Antibody replacements against UPF0223 protein EF_2462

An asparagine on a helix is the landmark of this site on UPF0223 protein EF_2462, from Enterococcus faecalis: two loops of the starting antibody Fv meet on it. Every structure and binding effect here is calculated rather than measured.

Target sequence: MKDYQYPLDLDWTTEEMVIVTNMWTAVEQANETGLPVDKFLTTYQQFKTVVKSIGEEKRLGREFENASGYSLYRTLQQAKKQGSGKLKLGDD

Starting design: VH: QVQLVQSGAEVKKPGASVKVSCKASGYTFTSFVMHWVRQAPGQGLEWMGRIVVYKGKTKYAPRLQDRVTMTRDTSTSTVYMELSSLRSEDTAVYYCARMENHSLDYWGQGTTVTVSS VL: DVVMTQSPLSLPVTLGQPASISCKSSQSLLDEEGVTRLNWFQQRPGQSPRRLIYEASKRASGVPDRFSGSGSGTDFTLKISRVEAEDVGVYYCMQSVKKRLTFGQGTRLEIK

H: and L: mark the antibody's heavy and light chains, and unprefixed residues belong to the target. Numbering is sequential along each chain. Each step modifies the working design, the best so far.

1. What happens with H:F32N, L:E32Y and L:K99E together? The prediction is level, and none is kept. In CDR-H1, the smaller H:Asn32 only grazes Asn66, where phenylalanine rests against it. In CDR-L1, L:Tyr32 trades a salt bridge with Arg74 for a hydrogen bond to Asp92, while L:Glu99 in CDR-L3 brings negative charge near Asp91. New CDR-H1 contacts with Tyr4 and Gln5 may compensate.

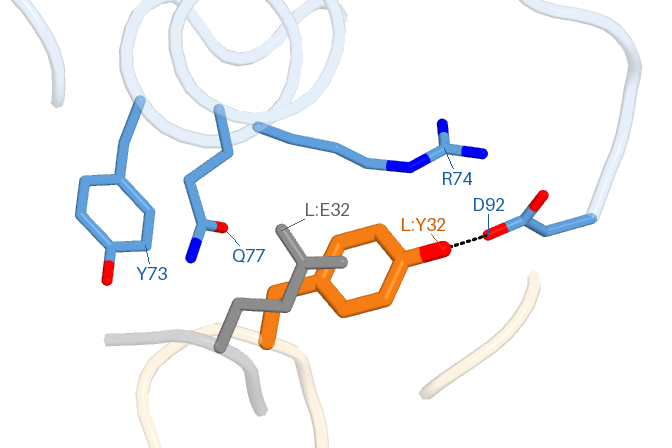
L:E32Y near Tyr73, Arg74 and Asp92, with the old side chain gray, the new one orange and target residues blue. These views use one predicted model apiece and draw its polar contacts as dashes; the text follows the consensus of the predictions, so the two can differ.

2. How do H:K57R and H:E100K fare? The pair is predicted to bind better and enters the working design. In CDR-H2, H:Lys57 simply lies against target Glu32, whereas arginine's broad charged tip forms a salt bridge there and also meets Tyr70 through packing and a hydrogen bond. Either residue at H:100, in CDR-H3, only brushes Asn66. Arginine is the likelier cause, though the charge reversal could also suit this acidic site.

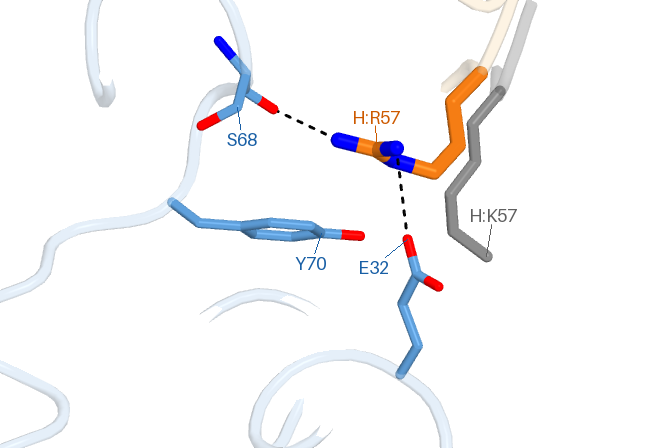
H:K57R beside target Glu32, Ser68 and Tyr70.

3. What does H:F32Y do? Predicted binding hardly moves, so phenylalanine stays. Both rings lean on Asn66, and the added hydroxyl finds no target partner.

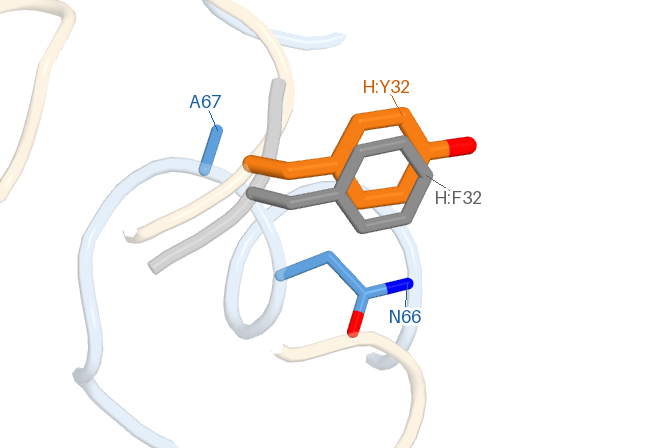
H:F32Y next to Asn66 and Ala67.

4. What comes of H:V33Q, L:E32D and L:K99Q? They roughly tie with the working design in the prediction and are dropped. H:Gln33 loses the backbone-to-backbone hydrogen bond joining CDR-H1 to Asn66, and L:Asp32 touches Arg74 without the salt bridge. L:Gln99 bonds to the backbone of Asp91 instead of contacting Asp92. New hydrogen bonds to Lys2 and Gln5 may offset the losses.

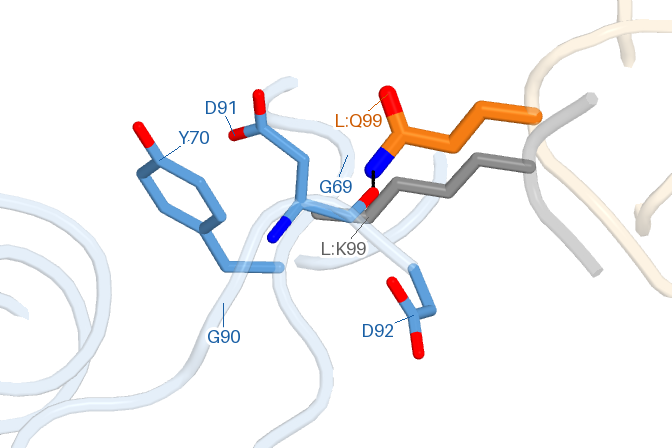
L:K99Q with Gly69, Tyr70, Asp91 and Asp92.

5. Where do H:T30M, H:R57K and L:E33V lead? The variant comes out far behind in the prediction and is discarded. H:Met30 reaches Asp3 and L:Val33 preserves the contact with Tyr73, but H:Lys57 scarcely reaches target Glu32 or Tyr70. Losing arginine's bonds is a plausible cause that agrees with step 2, although neither step isolates it.

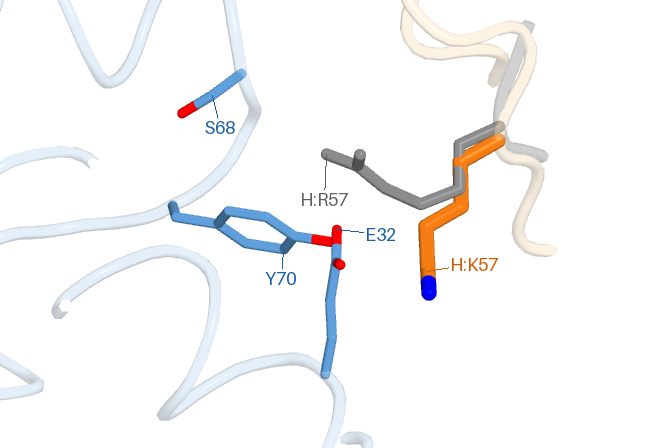
H:R57K beside target Glu32, Ser68 and Tyr70.

6. What is the effect of H:N101D? It is predicted to stabilize the complex slightly and is carried forward. Aspartate has nearly the shape of asparagine, so this CDR-H3 residue can keep both its backbone and side-chain hydrogen bonds to Asn66. Its charge adds a salt bridge with Arg62, probably the source of the small gain.

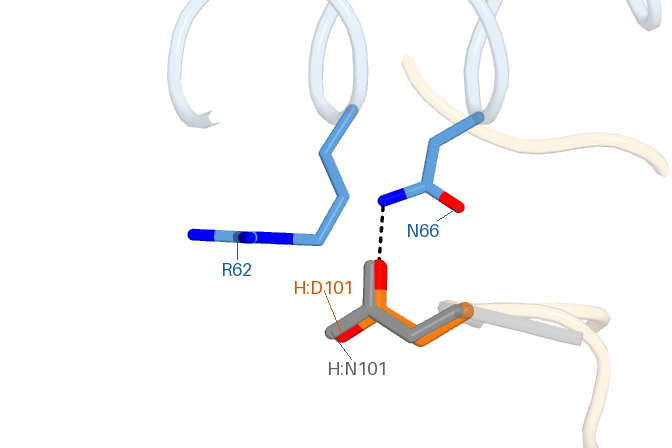
H:N101D with Arg62 and Asn66.

7. How does L:E32D do alone? The computed result is about the same, and glutamate remains. The shorter acid forms a salt bridge with Arg74, which glutamate only lies against in the current model. Elsewhere, contacts with Tyr4 and Tyr6 appear while H:Arg57 loses its packing with Tyr70, so the changes may cancel.

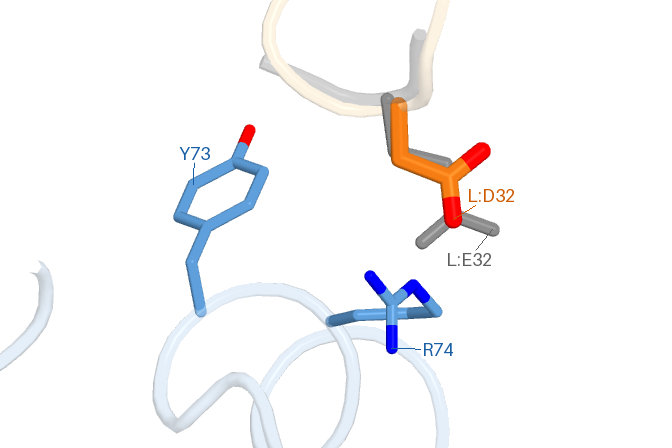
L:E32D near Tyr73 and Arg74.

8. What follows from L:K99Y? No real change is predicted, and it is set aside. The ring settles against Asp91, whereas lysine only skims Gly69 and Asp92. Meanwhile H:Arg57 lets go of Tyr70, perhaps erasing any benefit.

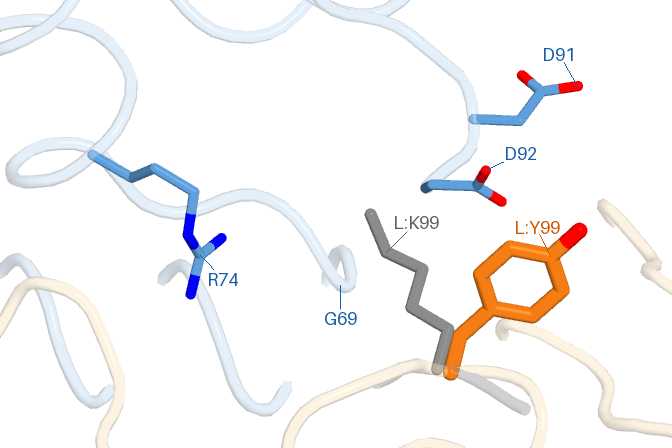
L:K99Y among Gly69, Arg74, Asp91 and Asp92.

9. What about H:V52Y with H:D101N? This pair is predicted to bind worse and is not kept. In CDR-H2, tyrosine extends valine's contact with Ser68 to Gly69. H:Asn101 holds Asn66 but gives up the Arg62 salt bridge. Since aspartate's advantage in step 6 is slight, the bulky ring may account for part of the loss.

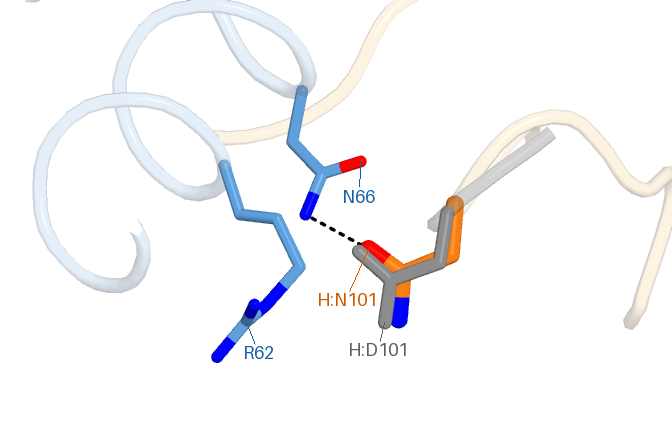
H:D101N with Arg62 and Asn66.

10. How do H:D101T, L:E32D and L:K99Q perform? They are predicted to destabilize the complex greatly and are dropped. H:Thr101 keeps the backbone bond to Asn66 but loses the side-chain bond and Arg62, and H:Arg57 parts from Tyr70. L:Asp32 adds contact with Tyr73, and L:Gln99 bonds to Gly69 and Asp92. Both light-chain replacements also occur in the neutral step 4, which casts suspicion on threonine.

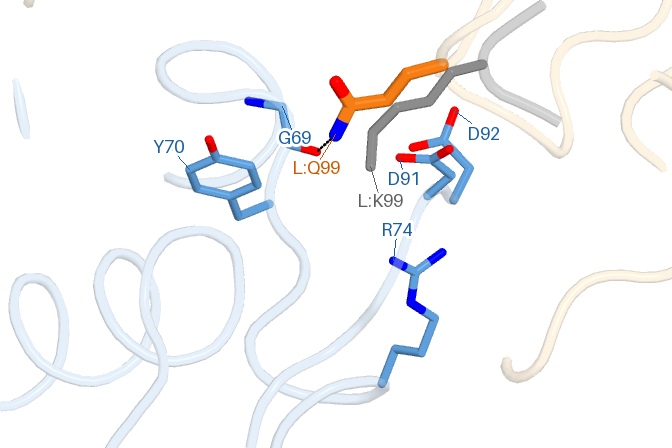
L:K99Q among Gly69, Tyr70, Arg74, Asp91 and Asp92.

11. What do H:K55R, L:E32V and L:E33Y bring? The design falls far behind in the prediction and is abandoned. Beforehand, H:Lys55 in CDR-H2 forms a salt bridge with Glu28, and the two CDR-L1 glutamates lie against Arg74 and Tyr73. The variant cannot be placed reliably on the target, so its contacts offer no explanation.

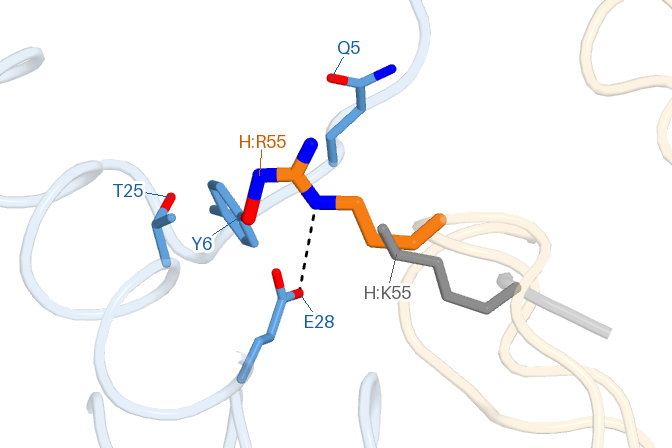
H:K55R with Gln5, Tyr6, Thr25 and Glu28.

12. What happens with L:K98N? Predicted binding holds steady, and lysine stays. This CDR-L3 residue goes from a glancing touch on Asp92 to no lasting contact, suggesting a peripheral position.

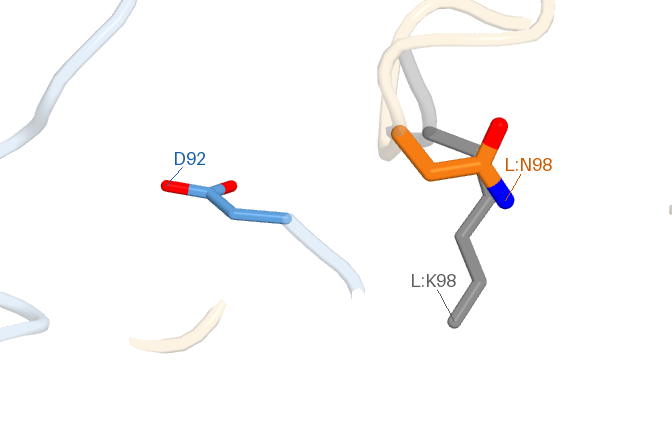
L:K98N shown with Asp92.

13. How does H:V33Y fare? It is predicted to destabilize the complex and is left out. The backbone bond to Asn66 survives, and the ring adds packing with Asn66 and Gly69. However, H:Asp101 loses its packing with Arg62, and H:Tyr54 with Asp3, so the large ring may nudge neighbouring loops out of place.

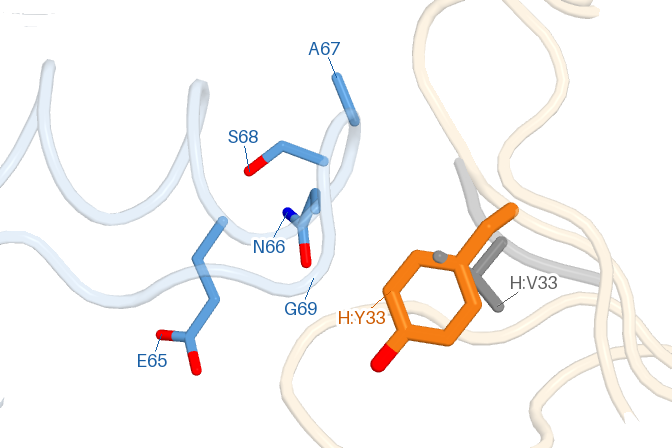
H:V33Y along the stretch from Glu65 to Gly69.

14. What does H:V33N do? It finishes about even in the prediction, so valine remains. The asparagine side chain bonds to the backbone of Asn66 in place of the backbone-to-backbone link, apparently a fair exchange. CDR-L3 also gains bonds to Asp92.

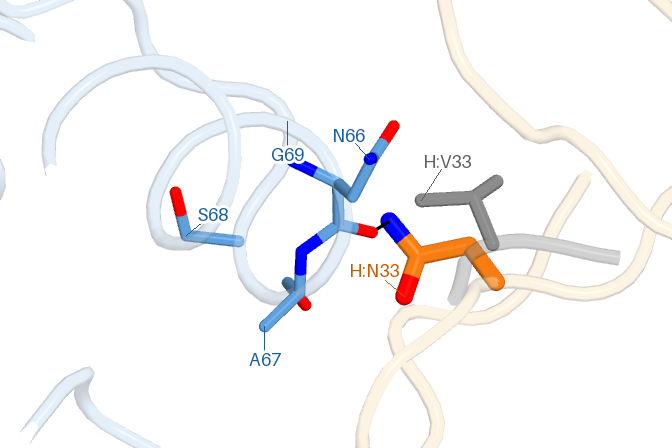
H:V33N beside Asn66, Ala67, Ser68 and Gly69.

15. What comes of H:D101I? The antibody is predicted to bind far worse, and aspartate stays. Isoleucine retains the backbone bond to Asn66, but its hydrocarbon side chain can neither bond to that residue nor pair with Arg62. Asparagine also lacks the salt bridge at little cost, so the missing side-chain bond, or branching like threonine's, probably matters more.

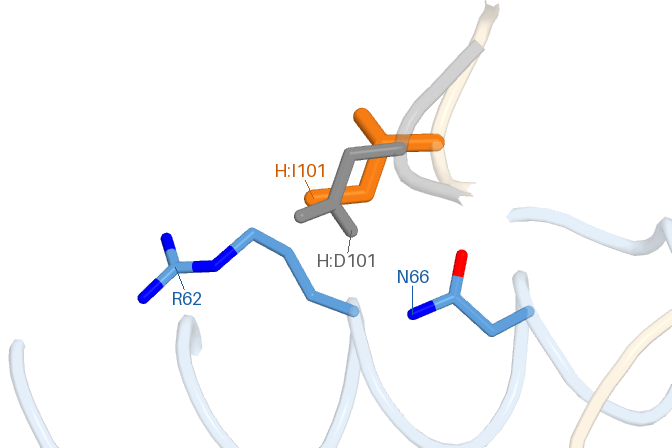
H:D101I with Arg62 and Asn66.

16. Where do H:V33I, H:D101N and L:E32D lead? Together they come out ahead in the prediction, and all three join the working design. H:Ile33 preserves the backbone bond to Asn66, H:Asn101 keeps both its bonds there while losing Arg62, and L:Asp32 still rests on Arg74. These contacts do not explain the gain. Isoleucine's modest extra bulk may fit well, but it is not tested alone.

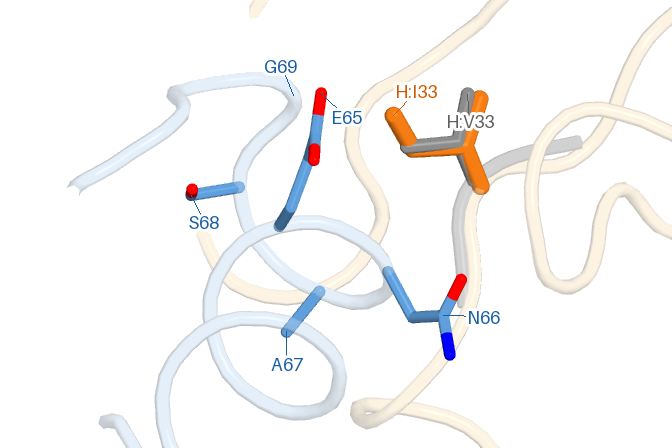
H:V33I along the stretch from Glu65 to Gly69.

17. What is the effect of H:K59R with H:K100L? Worse binding is predicted, and neither is adopted. In CDR-H2, arginine maintains lysine's salt bridge with Asp91, while H:Leu100 remains at the fringe of Asn66. H:Phe32 and L:Asp32 lose their packing with Asn66 and Arg74 respectively, hinting at an indirect effect.

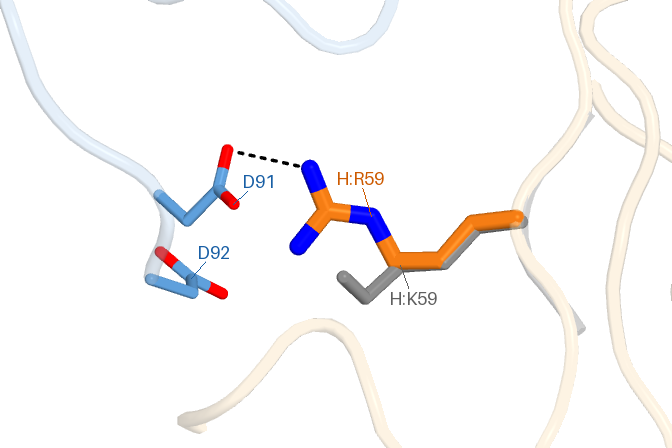
H:K59R near Asp91 and Asp92.

18. How does H:K59R do alone? The prediction is essentially unchanged, so lysine remains. Arginine keeps the salt bridge and adds packing with Asp91, while H:Arg57 loses some contact with Ser68 and Tyr70. This points to leucine, alone or in combination, as the problem in step 17.

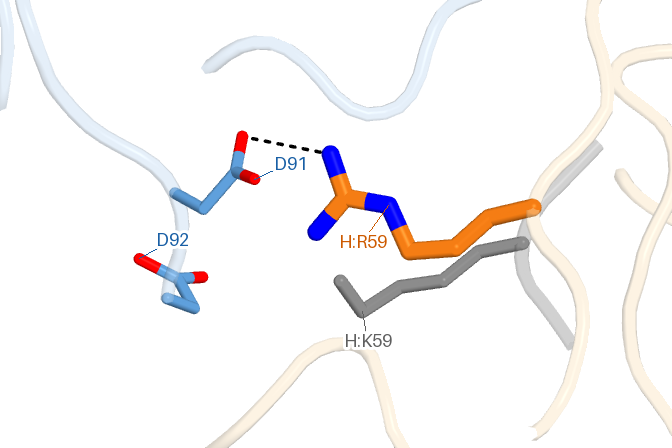
H:K59R beside Asp91 and Asp92.

The best design overall comes from step 16 and is predicted to bind far better than the start, with a confidently modelled interface. It carries H:V33I, H:K57R, H:E100K and L:E32D, with H:101 back at its original asparagine.

Final design: VH: QVQLVQSGAEVKKPGASVKVSCKASGYTFTSFIMHWVRQAPGQGLEWMGRIVVYKGRTKYAPRLQDRVTMTRDTSTSTVYMELSSLRSEDTAVYYCARMKNHSLDYWGQGTTVTVSS VL: DVVMTQSPLSLPVTLGQPASISCKSSQSLLDDEGVTRLNWFQQRPGQSPRRLIYEASKRASGVPDRFSGSGSGTDFTLKISRVEAEDVGVYYCMQSVKKRLTFGQGTRLEIK

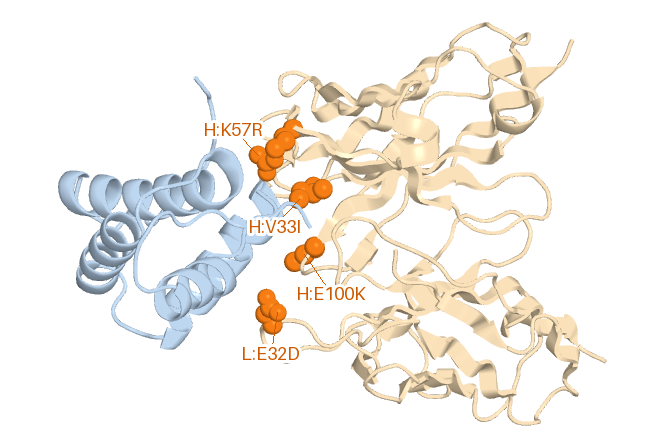
The whole final complex, with the target pale blue, the antibody pale orange and side chains that differ from the start as orange spheres.

What does this target want from a binder? The predictions favor a heavy-chain grip on Asn66 through Ser68. H:Ser31 and H:Ile33 pair with the target backbone, an aromatic ring at H:32 covers Asn66, and H:Val52 and H:Tyr54 lie against Ser68. At H:101 they favor asparagine or aspartate, whose side chains bond to Asn66.

Around that core, positive side chains meet the target's acids: H:Lys55 pairs with Glu28, H:Arg57 with Glu32 while also holding Tyr70, and lysine or arginine at H:59 with Asp91. CDR-L1 rests on Tyr73 and Arg74, accepting either acid at L:32, and single replacements in CDR-L3 change little.

The predictions argue against isoleucine at H:101 and tyrosine at H:33. With less certainty, because they appear only in combinations, they also discourage threonine at H:101, tyrosine at H:52, leucine at H:100, a return to lysine at H:57, and replacing H:Lys55 along with both CDR-L1 glutamates.